Interviewer: The target is a DUF7344 domain-containing protein from Halomicroarcula: MAAQRSEPGPDELPERVVSDFLSADTCRVALSILDERGEPMVVEDLATAVVAARDDVAASDVTDGDRAAVCEELYDEHIPKLTATGVLSYDSMLGTVTLLRRGLVGRGRA

The starting antibody Fv, numbered sequentially along each chain, is: VH: QVQLLQSGAELVRPGSSVKISCKASGYTFTDFFIHWVKQRPGQGLEWIGQIDPGTDRTHYNGNFRDKATLTADKSSSTAYMHLSSLTSEDSAVYFCARMDPNRPWLDYWGQGTLVTVSA VL: DIQMTQSPASLSVSVGETVTITCRASENIHLLLIWYQQKQGKSPQLLVYAAFFLADGVPSRFSGSGSGTQYSLKINSLQSEDFGSYYCQHLNLRRGTFGAGTKLEIK

Predicted complex (target, then binder):
């Protein structure tokens, strides 16, 4: 059995950390997309969905440059913070992310 | 138990090259990134770069892009760093360290490999 | 690449004092800041991750703070086992940069 590191649970995330996640537009939109979809997403596909949502365009109209810029932002800034706090898991072999903590972005009609 | 065991000390001449190994045990090698870190005597830590052994993707500190080459051998669970065109500035202890991509910090470190570049 | 400016380079302090070490990034690093402790002749050990969170087993006298480009490690009521060197690091999935380090010595 592999030992697990102790990570903060949903009840242990400081409000300032959650507010930081939600104040970054790319991060907030990415979390909303993952929450709505409810399944793992390839990071490049998530980046496409983020651009599409932010720019109000069809995914097929997202340029390679816009996708790449959001993809870089996800890898450099958001994914590391979200994995370190237990919000996401990242599969480096598949290049996918999976949301572990639902409901951080209260946008659903549940 | 997790262990990163590095190859032994190297004494080399200027202009030559050296290859340092880092053998991992106690975990699934391809699930974790391997980082390399330089520490000159009495000095601080300097990040060289990282490799994902599962995909062979690498990223380097720009200062080391023409100096260091990182590789990994999945069959032997061993990461390697090749240092080229050695100068006295390259004399240092070199560490390997691992990182869970879902826990981006360096949790286990090798014992270090001393490289001495001497005319 | 990102530059990390760590200060002070060294401190000479007594047991029981409070110490603050700072780290400034050349650009916004978005809380992707780690603190390590390195004892003489040993490999570094993790103290703080994501700027704020203590690693398992780290005493509560350690705390991390900051945002944007400015970060700090504070050690309250210093103990004899706290002497050594401290490094900040910016680390994400593609880049990693250490500060120059702070040597904490007994006065």
């Amino acid at each position: 059995m592999a030992a697990q590191r102790s990570e903060p649970g949903p009840d242990e995330l400081p409000e300032r950390v959650v507010s930081d996640f939600l104040s970054a537009d790319t991060c907030r939109v990415a979390l909303s997309i993952l929450d709505e979809r409810g399944e793992p997403m390839v990071v490049e596909d998530l980046a496409t969905a983020v651009v599409a949502a932010r720019d109000d365009v069809a995914a097929s109209d997202v340029t390679d440059g816009d996708r790449a810029a959001v993809c870089e932002e996800l890898y450099d800034e958001h994914i590391p913070k979200l994995t370190a706090t237990g919000v996401l898991s990242y599969d480096s072999m598949l290049g996918t992310v999976t949301l572990l903590r639902r409901g951080l972005v209260g946008r659903g009609r549940a | 138990q997790v262990q990163l065991l590095q190859s032994g000390a190297e004494l080399v001449r200027p202009g030559s090259s050296v290859k340092i190994s880092c053998k991992a045990s106690g975990y699934t090698f391809t699930d974790f990134f391997i980082h390399w870190v330089k520490q000159r005597p009495g000095q601080g830590l300097e990040w060289i770069g990282q490799i994902d052994p599962g995909t062979d993707r690498t990223h380097y500190n720009g200062n080391f892009r023409d100096k260091a080459t990182l590789t990994a051998d999945k069959s032997s669970s061993t990461a390697y760093m090749h240092l080229s065109s050695l100068t006295s500035e390259d004399s240092a202890v070199y560490f390997c360290a691992r990182m869970d991509p879902n826990r981006p910090w360096l949790d286990y470190w090798g014992q270090g490999t001393l490289v001495t570049v001497s005319a | 690449d990102i530059q990390m400016t760590q200060s002070p380079a060294s401190l000479s302090v007594s047991v029981g004092e409070t110490v603050t070490i700072t780290c400034r990034a050349s650009e916004n690093i978005h809380l992707l800041l780690i603190w390590y402790q390195q004892k003489q002749g040993k490999s570094p050990q993790l103290l703080v991750y994501a700027a704020f969170f203590l690693a398992d087993g780290v005493p509560s006298r350690f705390s991390g703070s900051g945002s944007g480009t400015q970060y700090s490690l504070k050690i309250n009521s210093l103990q004899s086992e706290d002497f050594g060197s401290y490094y900040c690091q910016h680390l994400n999935l593609r880049r990693g940069t250490f500060g120059a380090g702070t040597k904490l010595e007994i006065k």

Designer: Every structure and outcome here comes from computation, and none from measured binding.

Interviewer: The first round is VL Y49N. This framework tyrosine has no steady contact with the target. Does predicted binding go down?

Designer: No, it stays level, and the starting design stays. Asn49 makes no steady contact either. Elsewhere, VL Leu31 meets the target's Val17 while VL Phe52 leaves its Arg16, to no evident net effect.

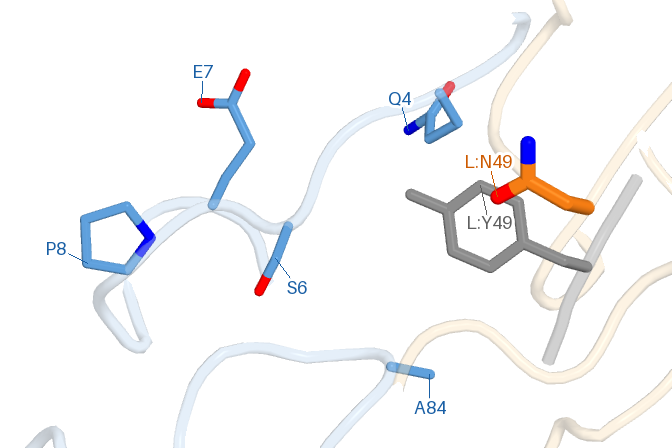
VL Y49N near the target's Glu7, Pro8 and Ala84, with the old side chain in gray, the new in orange and target residues in blue. In every panel, a dashed line is a polar contact in that particular model; the discussion ignores those that don't recur across predictions.

Interviewer: In CDR-H1, Phe33 rests against the target's Ser92. How would you describe the impact of VH F33T?

Designer: Negative, most likely. The variant has no reliably predicted placement, so I can't describe new contacts. A short, branched threonine may be unable to fill the space the ring occupies against that target loop.

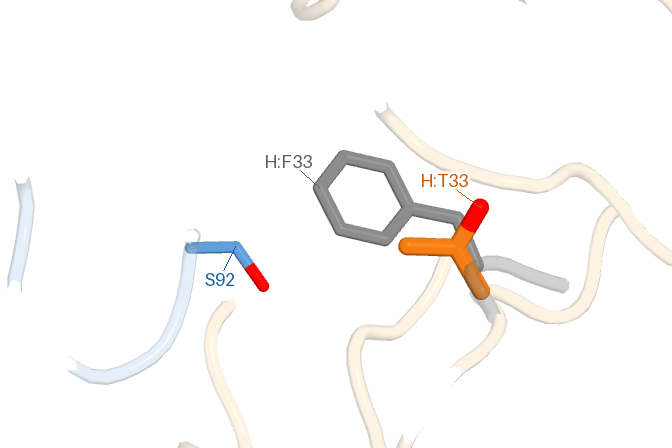
VH F33T beside the target's Ser92.

Interviewer: Arg57 in CDR-H2 has no consistent contact with the target. Does VH R57I improve binding?

Designer: No, the prediction is roughly neutral. Isoleucine doesn't engage the target either, which may be why trading a charge for a hydrophobic group matters so little. We keep arginine.

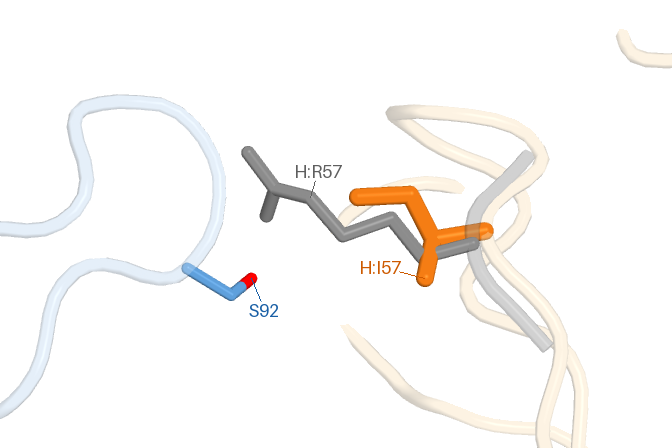
VH R57I near the target's Ser92.

Interviewer: Leu32 in CDR-L1 lies against Glu77, Pro80 and Lys81 on a target helix. Does binding weaken with VL L32F?

Designer: Yes, predicted binding falls sharply, and the position of the Fv becomes uncertain. Leucine already sits close to the helix, so I suspect a larger, rigid ring has nowhere to go.

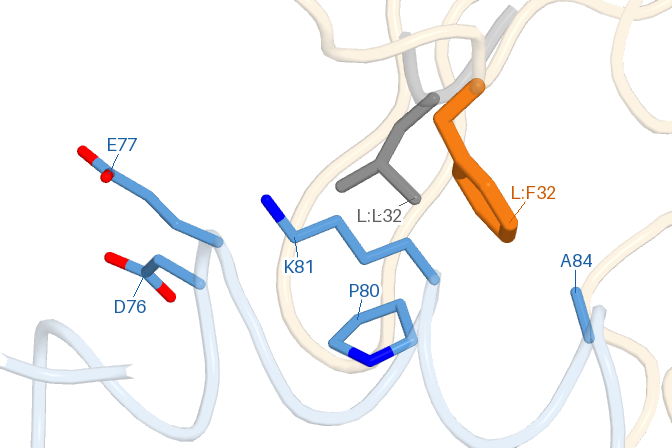
VL L32F with the target's Glu77, Pro80 and Lys81.

Interviewer: What is the effect of VL F53L, in CDR-L2, where the ring touches the target's Pro14?

Designer: Negligible, most likely. Leu53 has no steady contact, but neighboring VL Phe52 picks up the target's Val17. One hydrophobic contact may make up for the other. The starting design remains the best design so far.

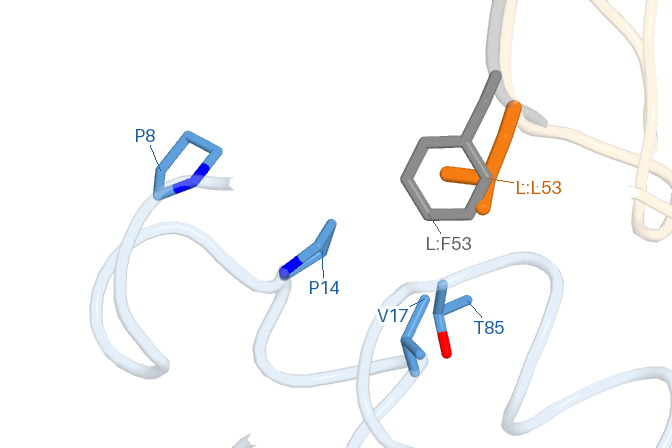
VL F53L with the target's Pro8, Pro14, Val17 and Thr85.

Interviewer: Gly54 in CDR-H2 just grazes the target's Met93. Does VH G54E help?

Designer: No, it makes predicted binding worse and leaves no dependable model of the complex. Glutamate would bring bulk and charge close to a hydrophobic methionine. The loop may also need a backbone shape that glycine adopts easily, and I can't separate those explanations.

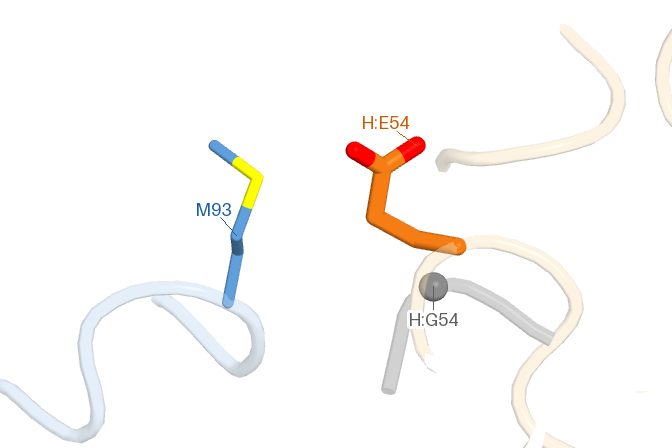
VH G54E beside the target's Met93.

Interviewer: Back to Leu32 and its contacts with the target's Glu77, Pro80 and Lys81. Does binding drop with VL L32N?

Designer: No, it is predicted to rise instead, and this becomes the best design so far. Asn32 hydrogen-bonds to the target backbone at Glu77 and Lys81. Elsewhere, VL Arg94 gains a salt bridge to the target's Asp76, and VL Phe52 meets its Val17. An amide can both donate and accept hydrogen bonds, so this tight spot seems to reward a compact polar group over hydrophobic bulk.

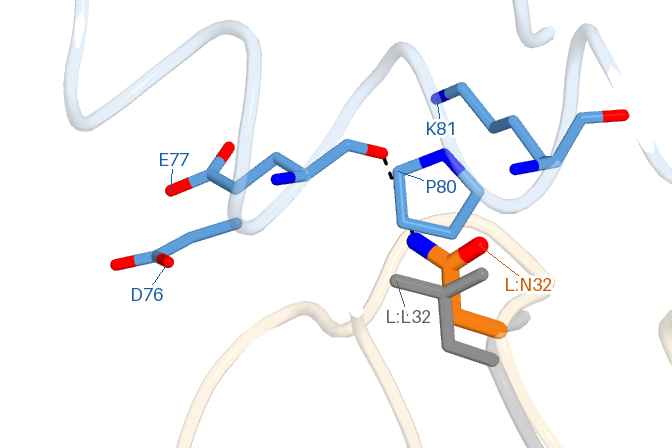
VL L32N with the target's Asp76, Glu77, Pro80 and Lys81.

Interviewer: In that design, the neighboring Leu31 leans on the target's Asp20. How would you rate VL L31Y?

Designer: Strongly negative, most likely, and no trustworthy binding arrangement emerges. Tyrosine's broad, stiff ring may crowd the helix that carries Asp20, though without a reliable structure that is an inference.

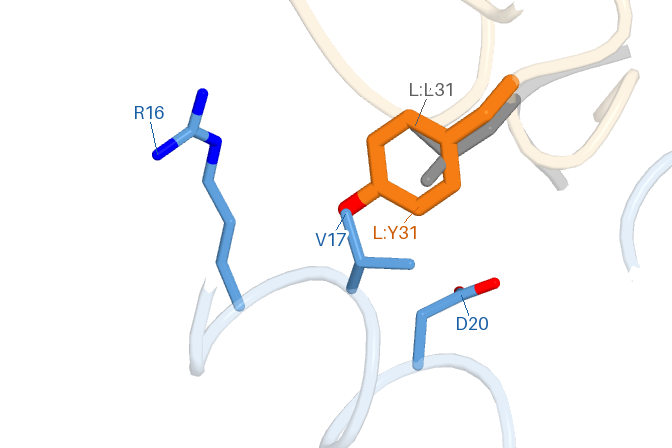
VL L31Y with the target's Arg16, Val17 and Asp20.

Interviewer: VH Arg57 still has no steady partner on the target. Is VH R57K an improvement?

Designer: No, it's roughly neutral in the prediction. Lysine preserves the positive charge and likewise finds no partner, so the interface probably feels little difference. Arginine stays.

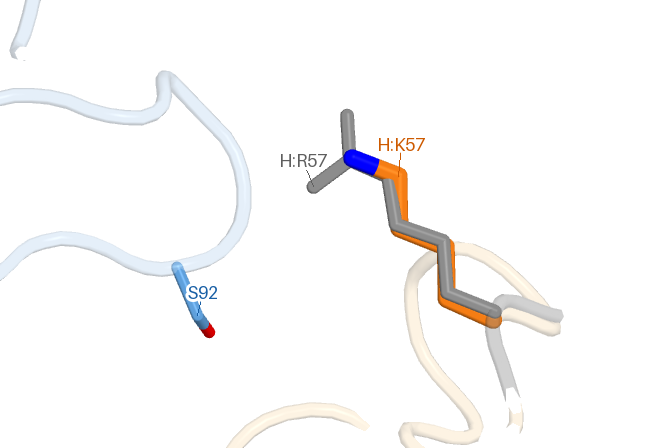
VH R57K near the target's Ser92.

Interviewer: VL L31M again replaces the leucine that touches the target's Asp20. Does binding decrease?

Designer: No, it is expected to hold level, and we keep leucine. Met31 maintains the contact with Asp20. Methionine is flexible and close to leucine in volume, so it can plausibly settle where tyrosine cannot, but it adds no new contact.

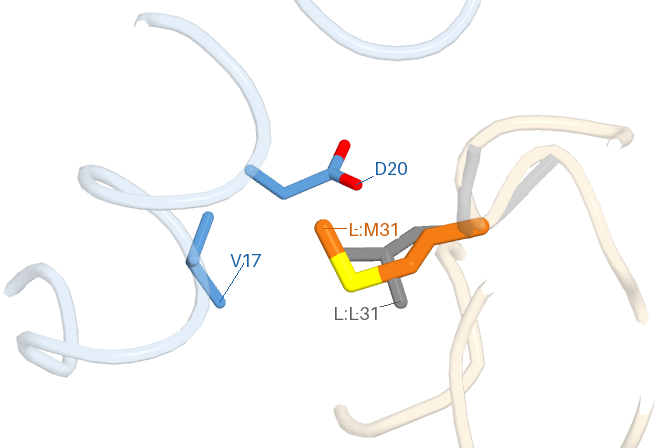
VL L31M with the target's Val17 and Asp20.

Interviewer: Tyr108 in CDR-H3 touches Ala2, near the start of the target chain. What impact does VH Y108L have?

Designer: Very little, most likely, so it isn't carried forward. Leu108 loses that contact and forms no steady replacement. Chain ends are often mobile, and a contact there may be worth little.

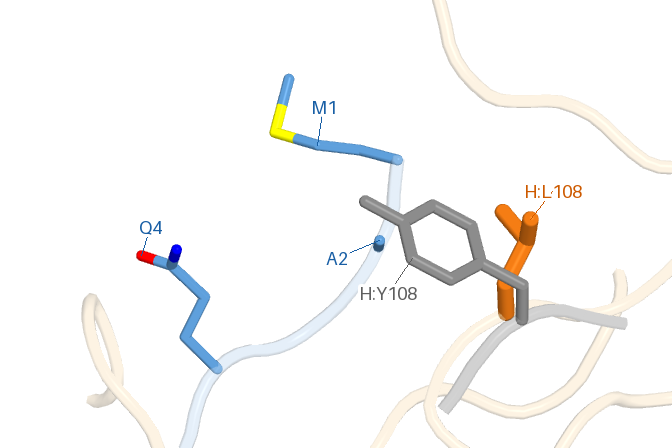
VH Y108L with the target's Met1, Ala2 and Gln4.

Interviewer: Also in CDR-H3, Pro104 sits against the target's Pro80 and Ala84. Does VH P104M strengthen binding?

Designer: Yes, according to the prediction, and it joins VL L32N in the best design so far. Met104 keeps only the Pro80 contact, and VH Trp105 also leaves Ala84. However, the backbone of VH Pro101 now hydrogen-bonds to the target's Thr83, VH Arg103 bonds to the backbone of its Ser6, and VL Phe53 reaches its Pro10. Replacing proline may let the loop reseat while methionine keeps a hydrophobic surface against Pro80.

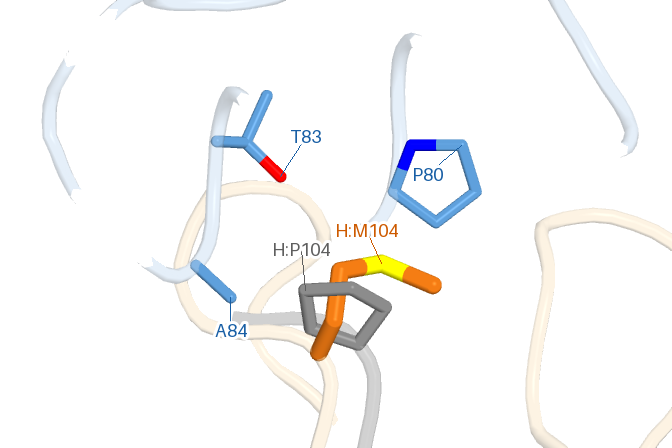
VH P104M with the target's Pro80, Thr83 and Ala84.

Interviewer: VH Arg57 now brushes the target's Ser92. Does binding go down with VH R57Q?

Designer: No, the predicted binding is about the same, and arginine stays. Glutamine makes no steady contact. With hydrophobic, charged and neutral polar replacements all behaving alike, this position appears to lie outside the working interface.

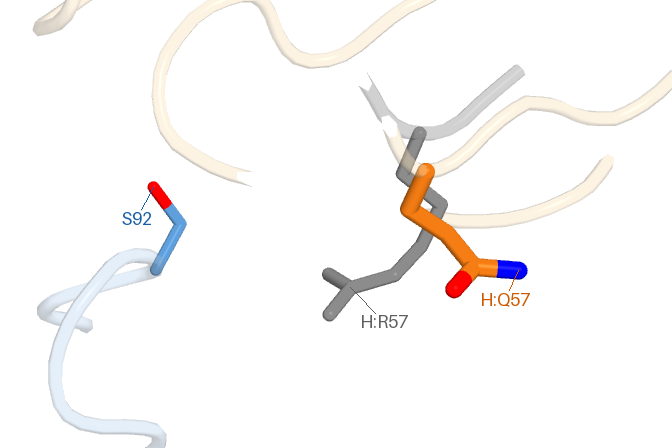
VH R57Q near the target's Ser92.

Interviewer: VL Asn32 hydrogen-bonds to the target backbone at Glu77 and Lys81. How would you describe the effect of VL N32F?

Designer: Very negative, most likely. The complex can no longer be modelled with confidence. Phenylalanine's side chain cannot make those hydrogen bonds, and since it also fares badly in place of leucine, its size is probably a problem too.

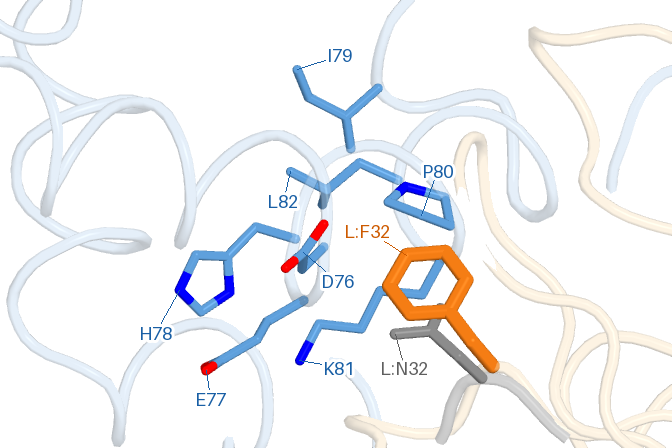
VL N32F, laid onto the earlier design's pose, with the target's helix from Asp76 to Leu82.

Interviewer: Arg94 in CDR-L3 forms salt bridges with the target's Glu72 and Asp76. Does VL R94K improve binding?

Designer: No, it is predicted to make binding worse, although lysine keeps both bridges. Farther away, VH Arg103 loses its bond to the target's Ser6, and VL Phe53 leaves its Pro10. Arginine's broad guanidinium group may hold the acidic pair in better geometry, but the local contacts alone don't explain the decline.

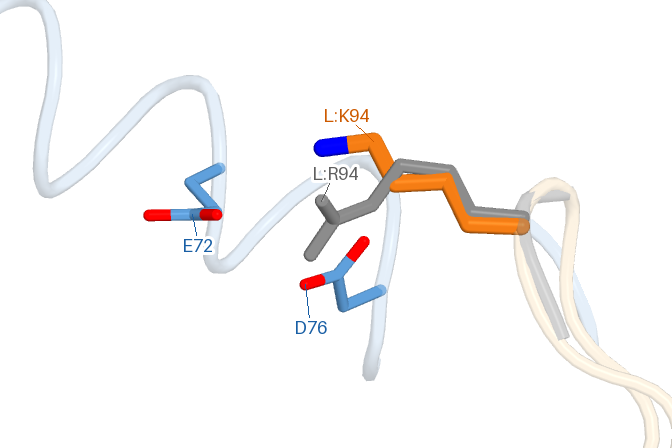
VL R94K with the target's Glu72 and Asp76.

Interviewer: Thr55 in CDR-H2 rests on the target's Met93. Is binding reduced by VH T55H?

Designer: Yes, it goes down in the prediction, so threonine stays. His55 actually touches both Ser92 and Met93 and hydrogen-bonds to their backbone, while VH Arg103 loses its bond to the target's Ser6. Perhaps fitting the ring shifts the Fv unfavorably. Extra local contacts don't guarantee a better interface.

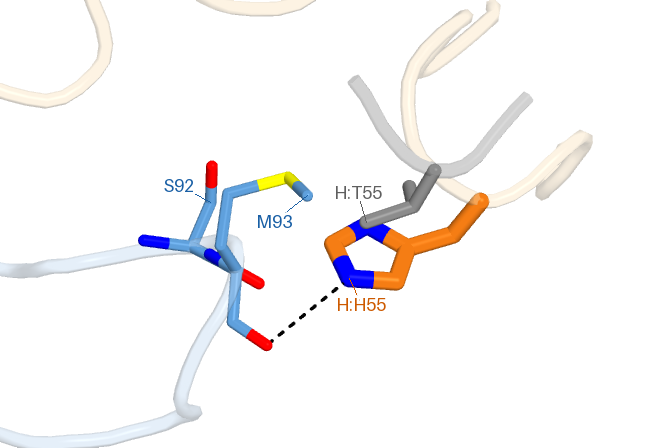
VH T55H with the target's Ser92 and Met93.

Interviewer: Leu93 in CDR-L3 contacts the target's Tyr75 and Tyr90. What does VL L93Y do to binding?

Designer: The effect is most likely positive, and this is now the best design so far. Tyr93 keeps both contacts, adds the target's Ile79 and Pro80, and hydrogen-bonds to its Thr83. The ring appears to fill a hydrophobic patch between helix and strand, with a polar partner for its hydroxyl. The VH Arg103 bond to Ser6 disappears here too, so that bond seems dispensable and is a weak explanation for the earlier declines.

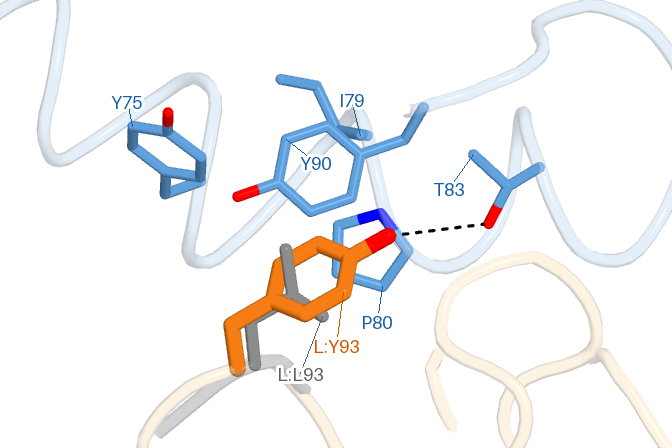
VL L93Y with the target's Tyr75, Ile79, Pro80, Thr83 and Tyr90.

Interviewer: VH Met104 lies against the target's Pro80. Does VH M104E make binding better?

Designer: No, predicted binding gets worse. Glu104 still touches Pro80 and adds hydrogen bonds to the target's Thr83 and the backbone of its Ala84. Those may not repay the cost of taking a charged group out of water and placing it on a largely nonpolar surface. Freeing the loop from proline seems not to be all that matters here.

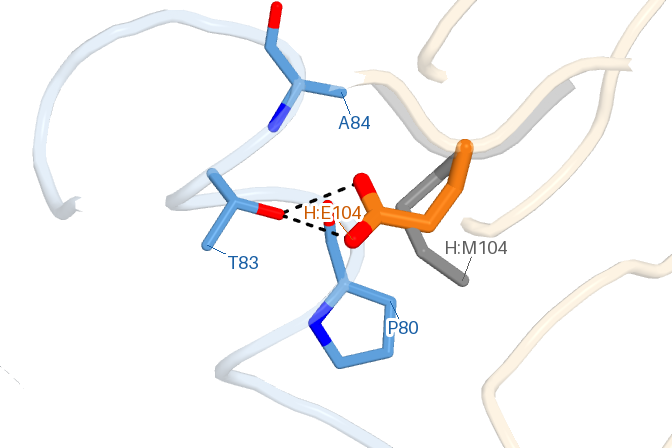
VH M104E with the target's Pro80, Thr83 and Ala84.

Interviewer: Which design comes out best overall?

Designer: The one carrying VL L32N + VH P104M + VL L93Y. It is predicted to bind far better than the starting design, with a confidently modelled interface. Its sequence is: VH: QVQLLQSGAELVRPGSSVKISCKASGYTFTDFFIHWVKQRPGQGLEWIGQIDPGTDRTHYNGNFRDKATLTADKSSSTAYMHLSSLTSEDSAVYFCARMDPNRMWLDYWGQGTLVTVSA VL: DIQMTQSPASLSVSVGETVTITCRASENIHLNLIWYQQKQGKSPQLLVYAAFFLADGVPSRFSGSGSGTQYSLKINSLQSEDFGSYYCQHLNYRRGTFGAGTKLEIK

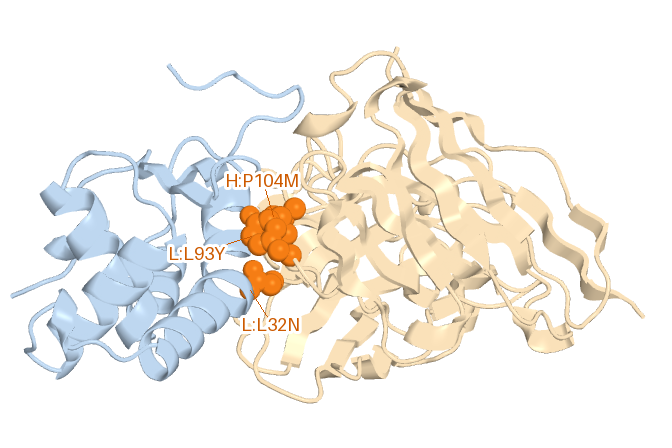
The whole final complex, with the target in pale blue, the binder in pale orange and the side chains that differ from the start as orange spheres.

Interviewer: What does this target want from a binder?

Designer: The predictions favor a grip centered on the target's helix from Glu72 to Thr85 and the adjoining Tyr90. That means a compact amide at VL 32 for the backbone of Glu77 and Lys81, tyrosine at VL 93 for the hydrophobic patch and Thr83, arginine at VL 94 for Glu72 and Asp76, and a flexible, nonpolar methionine at VH 104 for Pro80. VL His30 and Asn92 and VH Pro101 and Asn102 add hydrogen bonds in the model, though no substitution tests them.

Around that center, the predictions favor keeping VH Phe33, Gly54 and Thr55 by the target's Ser92 and Met93, and leucine or methionine at VL 31 by its Asp20. VH 57 and 108 and VL 49 and 53 tolerate the substitutions tried, although both VL residues touch the target in the final model.

They argue most strongly against aromatic rings at VL 31 and 32. They also disfavor glutamate at VH 54 or 104, threonine at VH 33, histidine at VH 55 and lysine at VL 94, even where the replacement keeps or adds contacts.